# Nanobody mutations at a regulator of ribonuclease activity B domain

The target is a regulator of ribonuclease activity B domain-containing protein from Xanthomonadaceae.

Target sequence: MNSLEDIRALFADLREQTDWNVDGPLTWGYYFTDTSRERLKPLADHLAANGYRFVELYATEDNKRYFLHMERIERLRPETLFNRNQQMEALAAEFGVETFDGIDVEGPPG

Starting nanobody, numbered sequentially rather than by an antibody scheme: QVKLEESGGGLVQAGRSLRLSCAASEHSFNLLNMGWFRQAPGKERESVAVIDARSGSTSYADSVKGRFTISRDNAKKTLYLQMNSLKPEDTAVYYCAAKSLFRKDGISWGQGTQVTVSS

Modelled complex:
């Protein structure tokens, strides 16, 4: 899991490298991974019921691992994203999902 | 996994130039450490040039320093390799590679593009 210092650096990099309003809503992506597609489905349903959008549940090229991609458009600060990542780690553990893989981010919706 | 698609390879005469492109379909292109690697027949895949996501710092294999330039266009989500003064020894399949700073997922690879340099 990334440190708060790493997340603060992310926000600074986004301000420098993009024309986004980094303090406003951005599209935040959350990724989970497991060897079992079936373990990922209940987690996806739970997140979908709690305001996250399902993007994709896909297999690696060797079909040995699956990734769940969920997203939500929201305003986050470094500390709230750090806490969100801790919550995602705990949620993965609750559902028996092997790993919270991490995040990505895209600019504000249209 | 980041989806990567290389283009721009081909057959060229020694001394000429080529420019390779790698399109990425990743939301967080700005968060990708990226690079070009190559593999000649019968040899191991080797690093050619890399660019650090945060600092923009670049690094090159000794064999290509001064001839090759790595760059990126964040708006187009595209990585480039400008290859000048090409030599027959540069003949290889060239691969784009990416690693996200904020994912535990490993290195993503493109399918490669052939560069052949004739005498």
């Amino acid at each position: 899991m990334n440190s708060l210092e790493d997340i603060r650096a992310l926000f600074a990099d986004l301000r420098e490298q993009t024309d986004w309003n980094v303090d406003g809503p951005l599209t935040w992506g959350y990724y989970f991974t497991d060897t079992s597609r079936e373990r990922l489905k209940p987690l996806a349903d739970h997140l979908a019921a709690n305001g996250y959008r399902f993007v994709e549940l896909y297999a690696t090229e060797d079909n040995k691992r699956y990734f769940l991609h969920m997203e939500r458009i929201e305003r986050l600060r470094p500390e709230t994203l750090f806490n969100r990542n801790q919550q995602m780690e705990a949620l993965a553990a609750e559902f028996g999902v092997e790993t919270f893989d991490g995040i990505d981010v895209e600019g504000p919706p249209g | 996994q980041v989806k990567l698609e290389e283009s721009g390879g081909g057959l060229v005469q020694a001394g000429r130039s080529l420019r390779l492109s790698c399109a990425a379909s990743e939301h967080s292109f700005n968060l990708l450490n990226m690079g070009w690697f190559r593999q000649a027949p019968g040899k191991e895949r080797e690093s050619v040039a890399v660019i650090d996501a945060r600092s923009g710092s670049t690094s090159y294999a000794d064999s290509v320093k001064g001839r090759f330039t790595i760059s990126r266009d964040n708006a187009k989500k595209t990585l480039y390799l400008q290859m000048n003064s090409l030599k027959p020894e540069d003949t290889a399949v060239y691969y784009c590679a990416a690693k996200s700073l904020f994912r535990k997922d490993g290195i993503s690879w493109g399918q490669g593009t052939q560069v052949t340099v004739s005498s």

All structures and effects described here are computational predictions, and none is a laboratory measurement.

## D105H

Binder D105, in CDR3, rests against target F67 and hydrogen-bonds through its backbone to target D101, whose negative charge it shares. Predicted binding is about the same with histidine. The nanobody adopts a different pose, with H105 against target Y31, so any relief of repulsion may be offset by the rearrangement. The starting design remains the current lead.

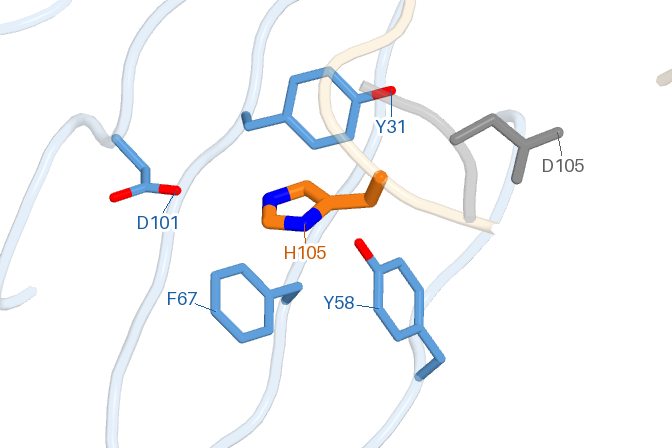
D105H near target Y31, F67 and D101, with the old binder overlaid on the new pose (old side chain gray, new orange, target residues blue). The close-ups each come from a single predicted structure, whose polar contacts are dashed; a bond that most other predictions lack is treated as absent in the text.

## E26D, R54K and K104R

Binder E26 (CDR1) lies near the like-charged target D104, and R54 (CDR2) forms a salt bridge with target D13. Binder K104 (CDR3) pairs with target E89 and hydrogen-bonds to target F100 and D101. The mutant is predicted to bind much more weakly. It has no reliable pose, although every charge is conserved, suggesting that side-chain length or shape matters at one or more of these sites.

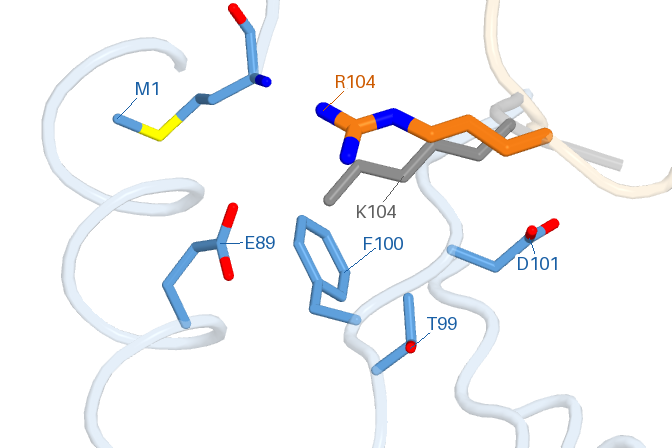
K104R, overlaid on the earlier pose, near target E89, F100 and D101.

## F102Y and R103F

In CDR3, F102 contacts target N2, D6, L10 and I103, while R103 lies against target Y31 and G102 and forms a salt bridge with target D101. This mutant is a far poorer predicted binder and cannot be placed with confidence. A hydroxyl added to a largely nonpolar contact, the removal of a charge, or both could be responsible.

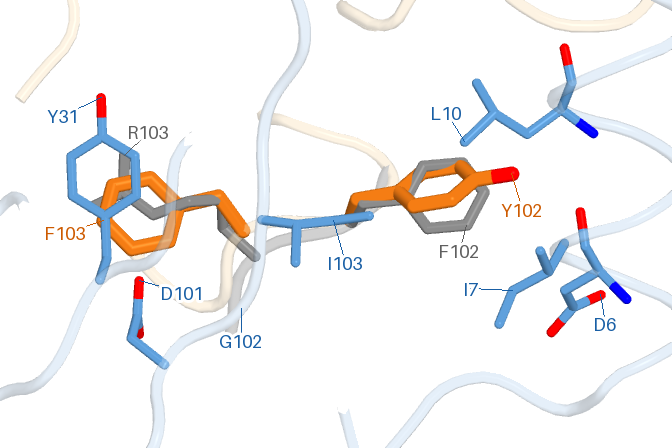
F102Y and R103F, overlaid on the earlier pose, near target L10, Y31, D101 and I103.

## R103S and D105G

Both binder residues contact target D101, with R103 also touching target Y31 and D105 touching target F67. Predicted binding falls sharply, and no dependable pose emerges. Trimming both side chains while adding a flexible glycine may leave CDR3 poorly organized.

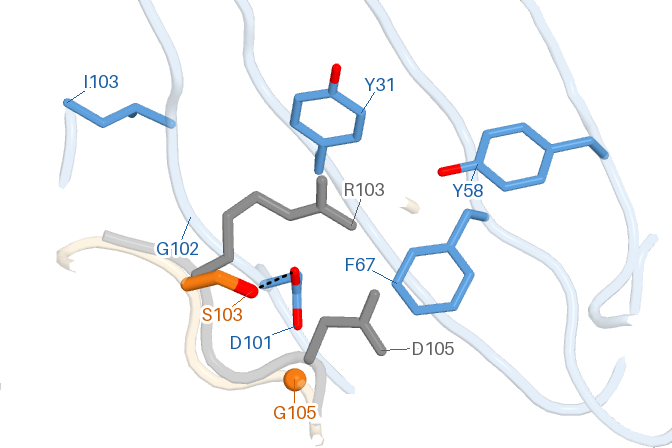
R103S and D105G near target Y31, F67 and D101.

## H27G, A53S and F102W

Binder H27 (CDR1) packs against target D104 and E106, A53 (CDR2) grazes target Q17, and F102 sits between the target's first helix and I103. Together the mutations leave predicted binding essentially unchanged, and the current lead stands. G27 gives up most of the histidine's contact, S53 makes a backbone hydrogen bond to target Q17, and W102 keeps the phenylalanine's partners while reaching target I7. The site evidently has room for a larger ring, though gains and losses may cancel.

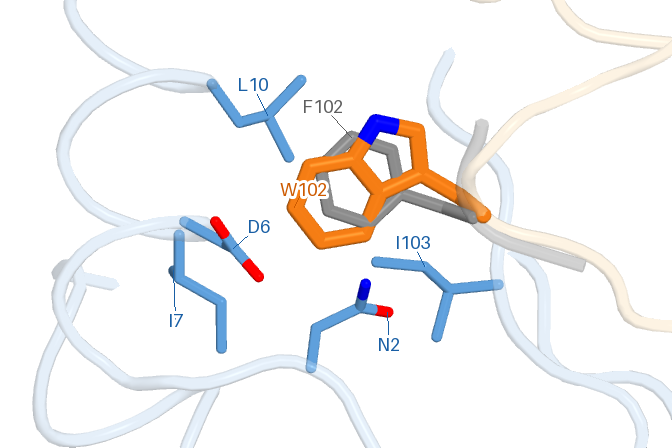
F102W near target D6, I7, L10 and I103.

## K104E

Binder K104 holds the salt bridge to target E89 and the hydrogen bonds to target F100 and D101. Reversing its charge gives a much poorer predicted binder, with no trustworthy pose. Glutamate would face the acidic E89 and D101 of the target, probably turning attraction into repulsion.

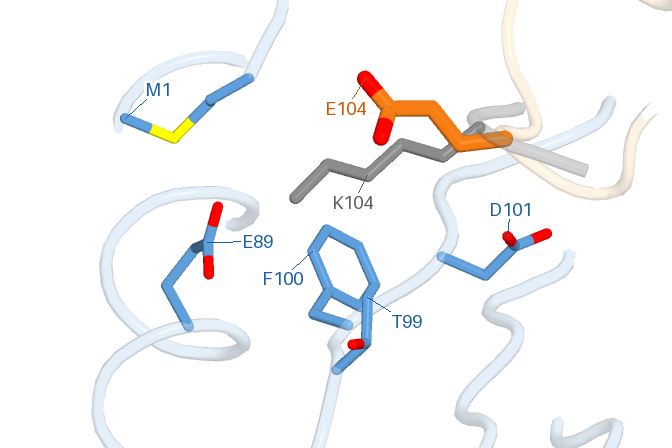
K104E, overlaid on the earlier pose, near target E89, F100 and D101.

## F102Y and R103S

Binder F102 packs against target L10 and I103, and R103 pairs with target D101. The mutant is predicted to bind far more weakly, and its placement is uncertain. Both mutants containing F102Y also alter R103, so the tyrosine's own effect remains unresolved.

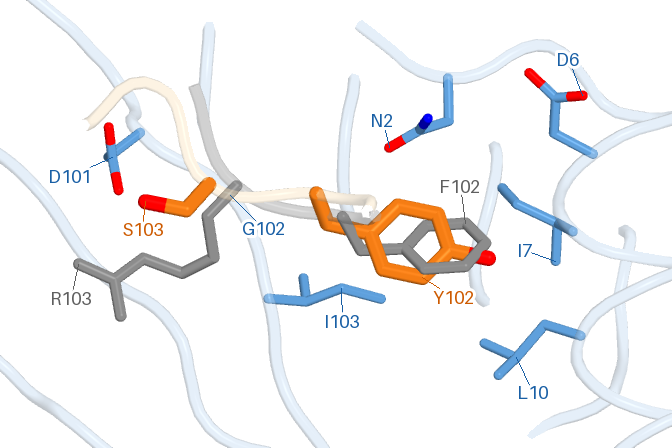
F102Y and R103S, overlaid on the earlier pose, near target L10, D101 and I103.

## E26K

Binder E26 places a negative charge close to D104 on a target strand. With lysine, the nanobody is predicted to bind more tightly. K26 forms salt bridges with target D104 and E106, so replacing repulsion with attraction is the likely cause. Binder N30 also gains contact with target Q17, and G106 gains a backbone hydrogen bond to target D101, while H27 leaves the acidic pair. E26K becomes the current lead.

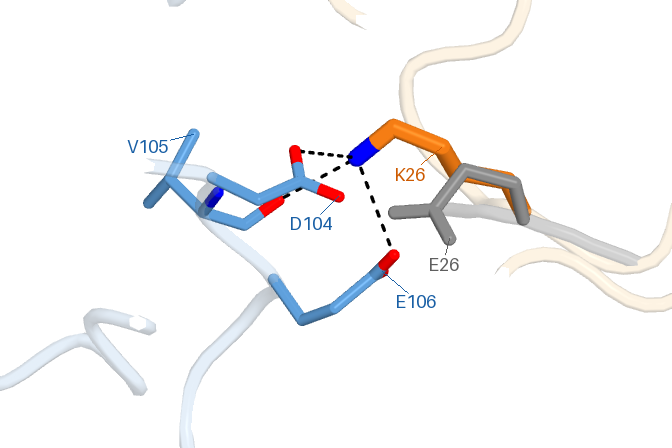
E26K near target D104 and E106, with the old binder overlaid on the new pose.

## R103G, D105S and G106A

These CDR3 residues all meet target D101, R103 through a salt bridge and the others through backbone hydrogen bonds. Predicted binding hardly moves, and the mutant is not kept. G103 makes little contact, S105 retains its hydrogen bond and touches target F67, and A106 only brushes that ring. Binder S100 now contacts target Y31 and D101. The arginine is thus dispensable here, perhaps because S100 compensates and the repulsive D105 is also gone.

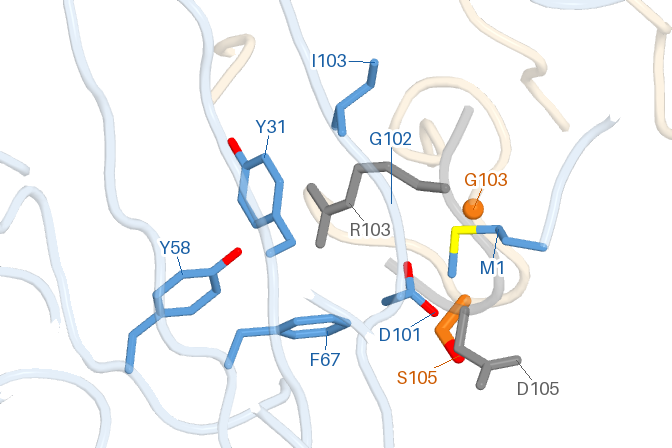
R103G and D105S near target Y31, F67 and D101.

## S28R and R103F

Binder S28 (CDR1) lightly touches target W20 and V105, and R103 contacts target Y31 and D101. The result is a much poorer predicted binder. R28 forms salt bridges with target E71, D104 and E106, and F103 spreads along the target strands. However, the pose shifts, and binder K26 and R103's replacement lack the former salt bridges to target D104 and D101, respectively. The new contacts may come at the price of a worse overall fit.

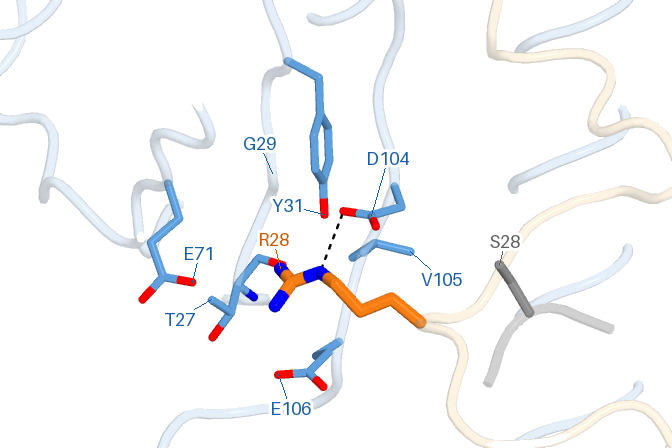
S28R near target E71, D104 and E106, with the old binder overlaid on the new pose.

## S100T, R103K and G106K

In CDR3, S100 hydrogen-bonds to target D104, while R103 and the G106 backbone engage target D101. The mutant is predicted to bind much more weakly and has no well-defined pose. Added positive charge is evidently not sufficient on this acidic surface, and the three effects cannot be separated.

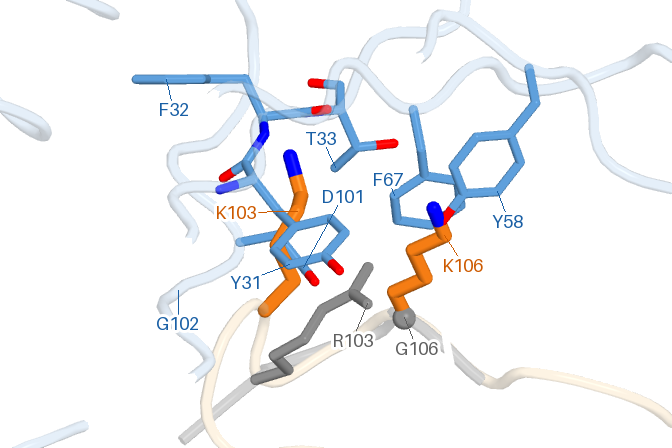
R103K and G106K, overlaid on the earlier pose, near target Y31, F67 and D101.

## K26E, L101I and G106P

Binder K26 bridges target D104 and E106, L101 (CDR3) skims target N2, and G106 hydrogen-bonds to target D101. Predicted binding is far weaker for this combination. E26 again faces target D104, I101 remains marginal, and P106, which has no backbone NH to donate, makes no stable contact. The restored repulsion probably contributes, and proline may add to the cost.

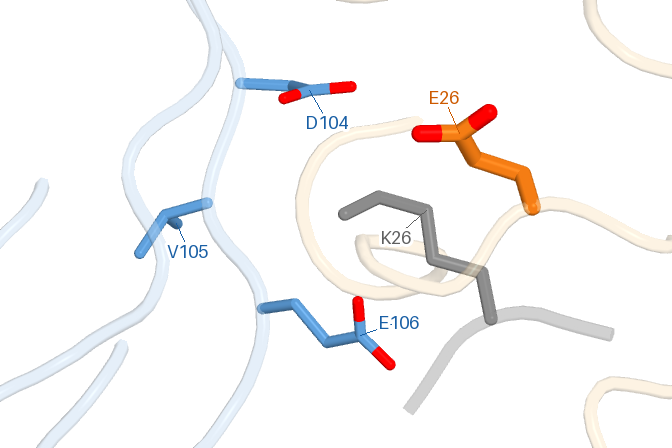
K26E near target D104 and E106.

## D105Y

In the current lead, binder D105 makes a backbone hydrogen bond to target D101 despite their like charges. Tyrosine is predicted to bind about equally well and is not adopted. Y105 keeps that bond and packs against target F67 and T99. Losses elsewhere may balance this, as binder K26 parts from target D104 and N30 from target Q17.

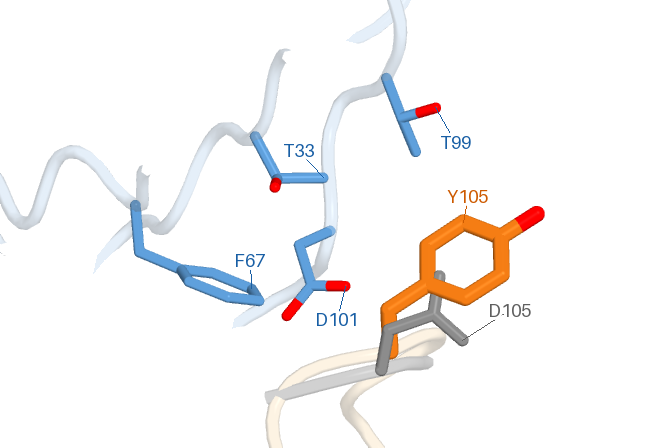
D105Y near target F67, T99 and D101.

## R103W, D105K and G106F

Binder R103 pairs with target D101, which also hydrogen-bonds to the backbones of D105 and G106. This mutant is a far poorer predicted binder. W103 covers target Y31, F67, D101 and G102, but neither K105 nor F106 finds a lasting partner. Binder F102 and K104 also lose backbone hydrogen bonds to the target strand, suggesting that the bulkier loop sits less well.

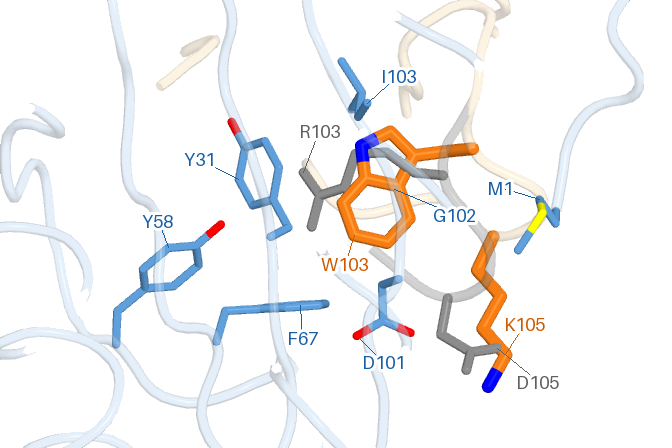
R103W and D105K near target Y31, F67 and D101.

## R54K, S100Y and F102E

Binder R54 pairs with target D13, S100 bonds to target D104, and F102 packs against target L10 and I103. The mutant is predicted to bind much more weakly, with no credible pose. Glutamate in a largely nonpolar site beside target D6 is a plausible cause, although the other mutations may share the blame.

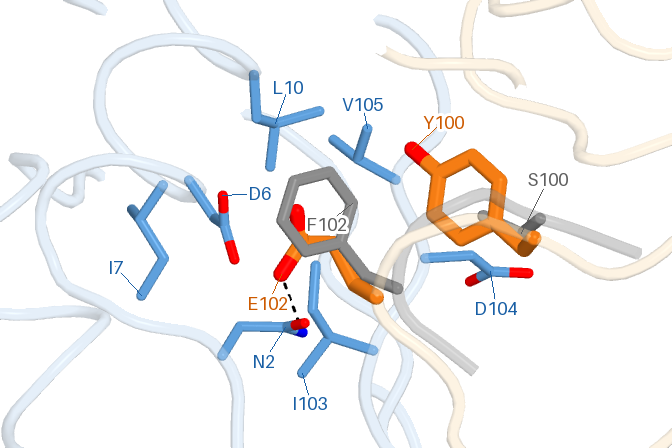
F102E and S100Y near target D6, L10, I103 and D104.

## K26E and S100R

Binder K26 forms salt bridges with target D104 and E106, and S100 hydrogen-bonds to the same D104. The pair of mutations yields a poorer predicted binder. E26 brings back the like-charge contact, and R100 finds no consistent partner, so its positive charge apparently cannot stand in for the lysine.

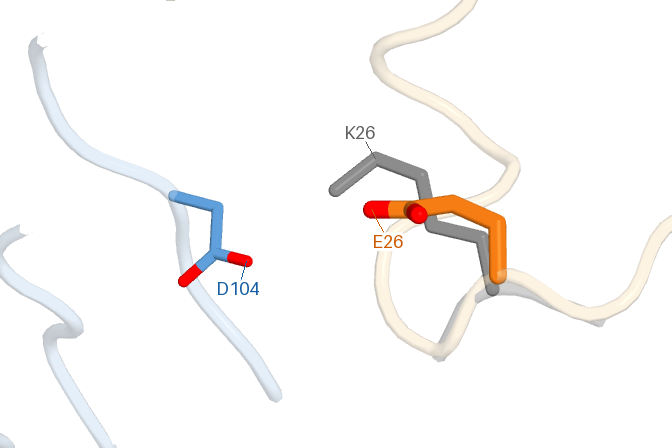
K26E near target D104, with the old binder overlaid on the new pose.

## N30S, L101I and D105Y

Binder N30 (CDR1) hydrogen-bonds to target Q17, L101 has only slight contact with target N2, and D105 lies beside target D101. The mutant is predicted to bind more tightly and becomes the current lead. S30 bonds to target D13, I101 packs against target D6 and makes a backbone hydrogen bond to target N2, and Y105 covers target F67 and T99. Binder R54 switches from target D13 to D6. Since D105Y alone is neutral, the gain probably requires N30S, L101I or both, perhaps through a closer fit to the target's first helix.

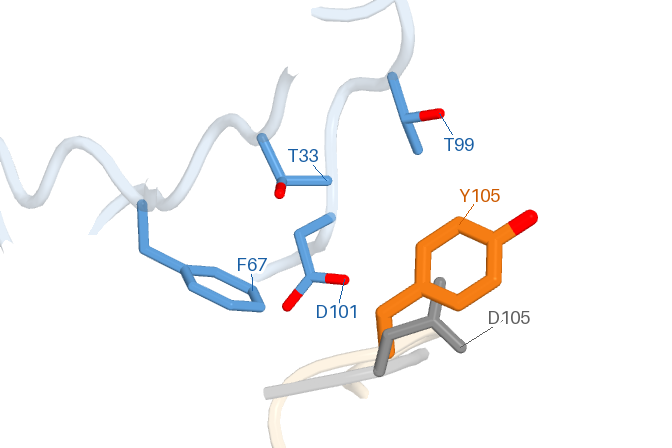
D105Y near target F67, T99 and D101.

## Y105K and G106R

Binder Y105 packs against target F67 and T99, and both it and G106 make backbone hydrogen bonds to target D101. The double mutant is a better predicted binder and takes over as the current lead. K105 keeps its hydrogen bond and lies against target T33 and R65, despite the latter's positive charge, while R106 packs against target F67. Neither forms a salt bridge, so packing and general attraction to an acidic target may explain the gain. K105 makes no steady contact alongside W103 and F106, so its value seems to depend on its neighbors.

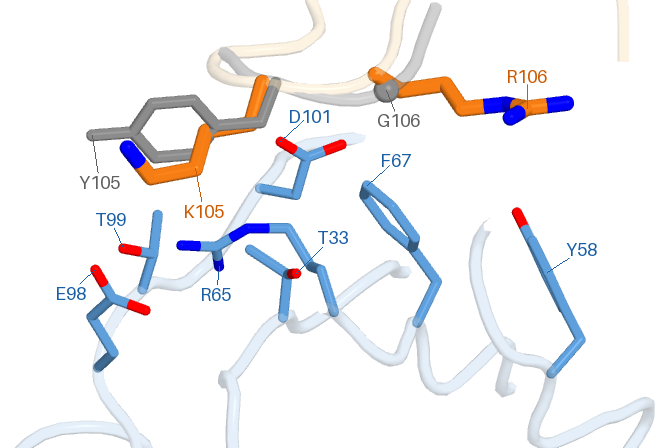
Y105K and G106R near target T33, R65, F67 and D101.

## L31I and K104I

Binder L31 (CDR1) packs against target A9 and L10, and K104 engages target E89, T99, F100 and D101. This mutant is predicted to bind more weakly and is discarded. I31 makes only glancing contact with the helix. I104 preserves the backbone bonds to target D101 but loses the E89 salt bridge and the F100 hydrogen bond. Either mutation could account for the decline.

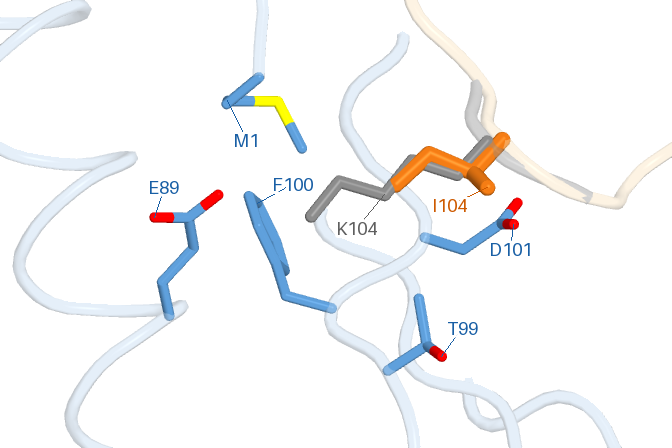
K104I near target E89, F100 and D101.

## The final design and what the predictions favor

The best design carries E26K, N30S, L101I, D105K and G106R. It is predicted to bind far more tightly than the starting nanobody, with a confidently modelled interface.

Final sequence: QVKLEESGGGLVQAGRSLRLSCAASKHSFSLLNMGWFRQAPGKERESVAVIDARSGSTSYADSVKGRFTISRDNAKKTLYLQMNSLKPEDTAVYYCAAKSIFRKKRISWGQGTQVTVSS

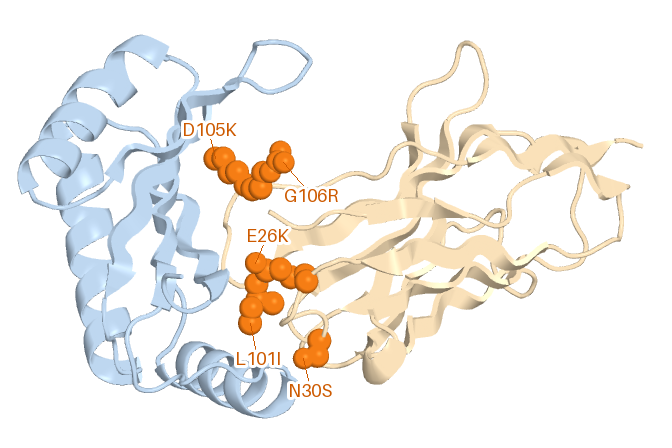
The final complex, with the target pale blue, the binder pale orange and side chains that differ from the start as orange spheres.

The predictions favor lysines placed against the target's acidic patches. Binder K26 meets target D104 and E106, and binder K104 reaches target E89 while its backbone pairs with target D101. Single mutants show glutamate to be the poorer choice at both positions, and every mutant replacing K104 fares worse, even one with arginine.

Along the target's first helix, the predictions favor nonpolar packing. Binder position 102 suits phenylalanine against target I7, L10 and I103, with tryptophan tolerated in one combination. Binder L31 and I101 flank it, while S30 and R54 supply polar partners for target D13 and D6.

On the target strands, binder R103 pairs with target D101 and is best retained, since only one mutant replacing it holds level. Binder position 105 accepts varied side chains, and K105 with R106 is the favored pairing near target T33 and F67. The predictions argue against acidic residues facing the acidic patches, against crowding CDR3 with bulky rings, and against added contacts that displace the existing pose.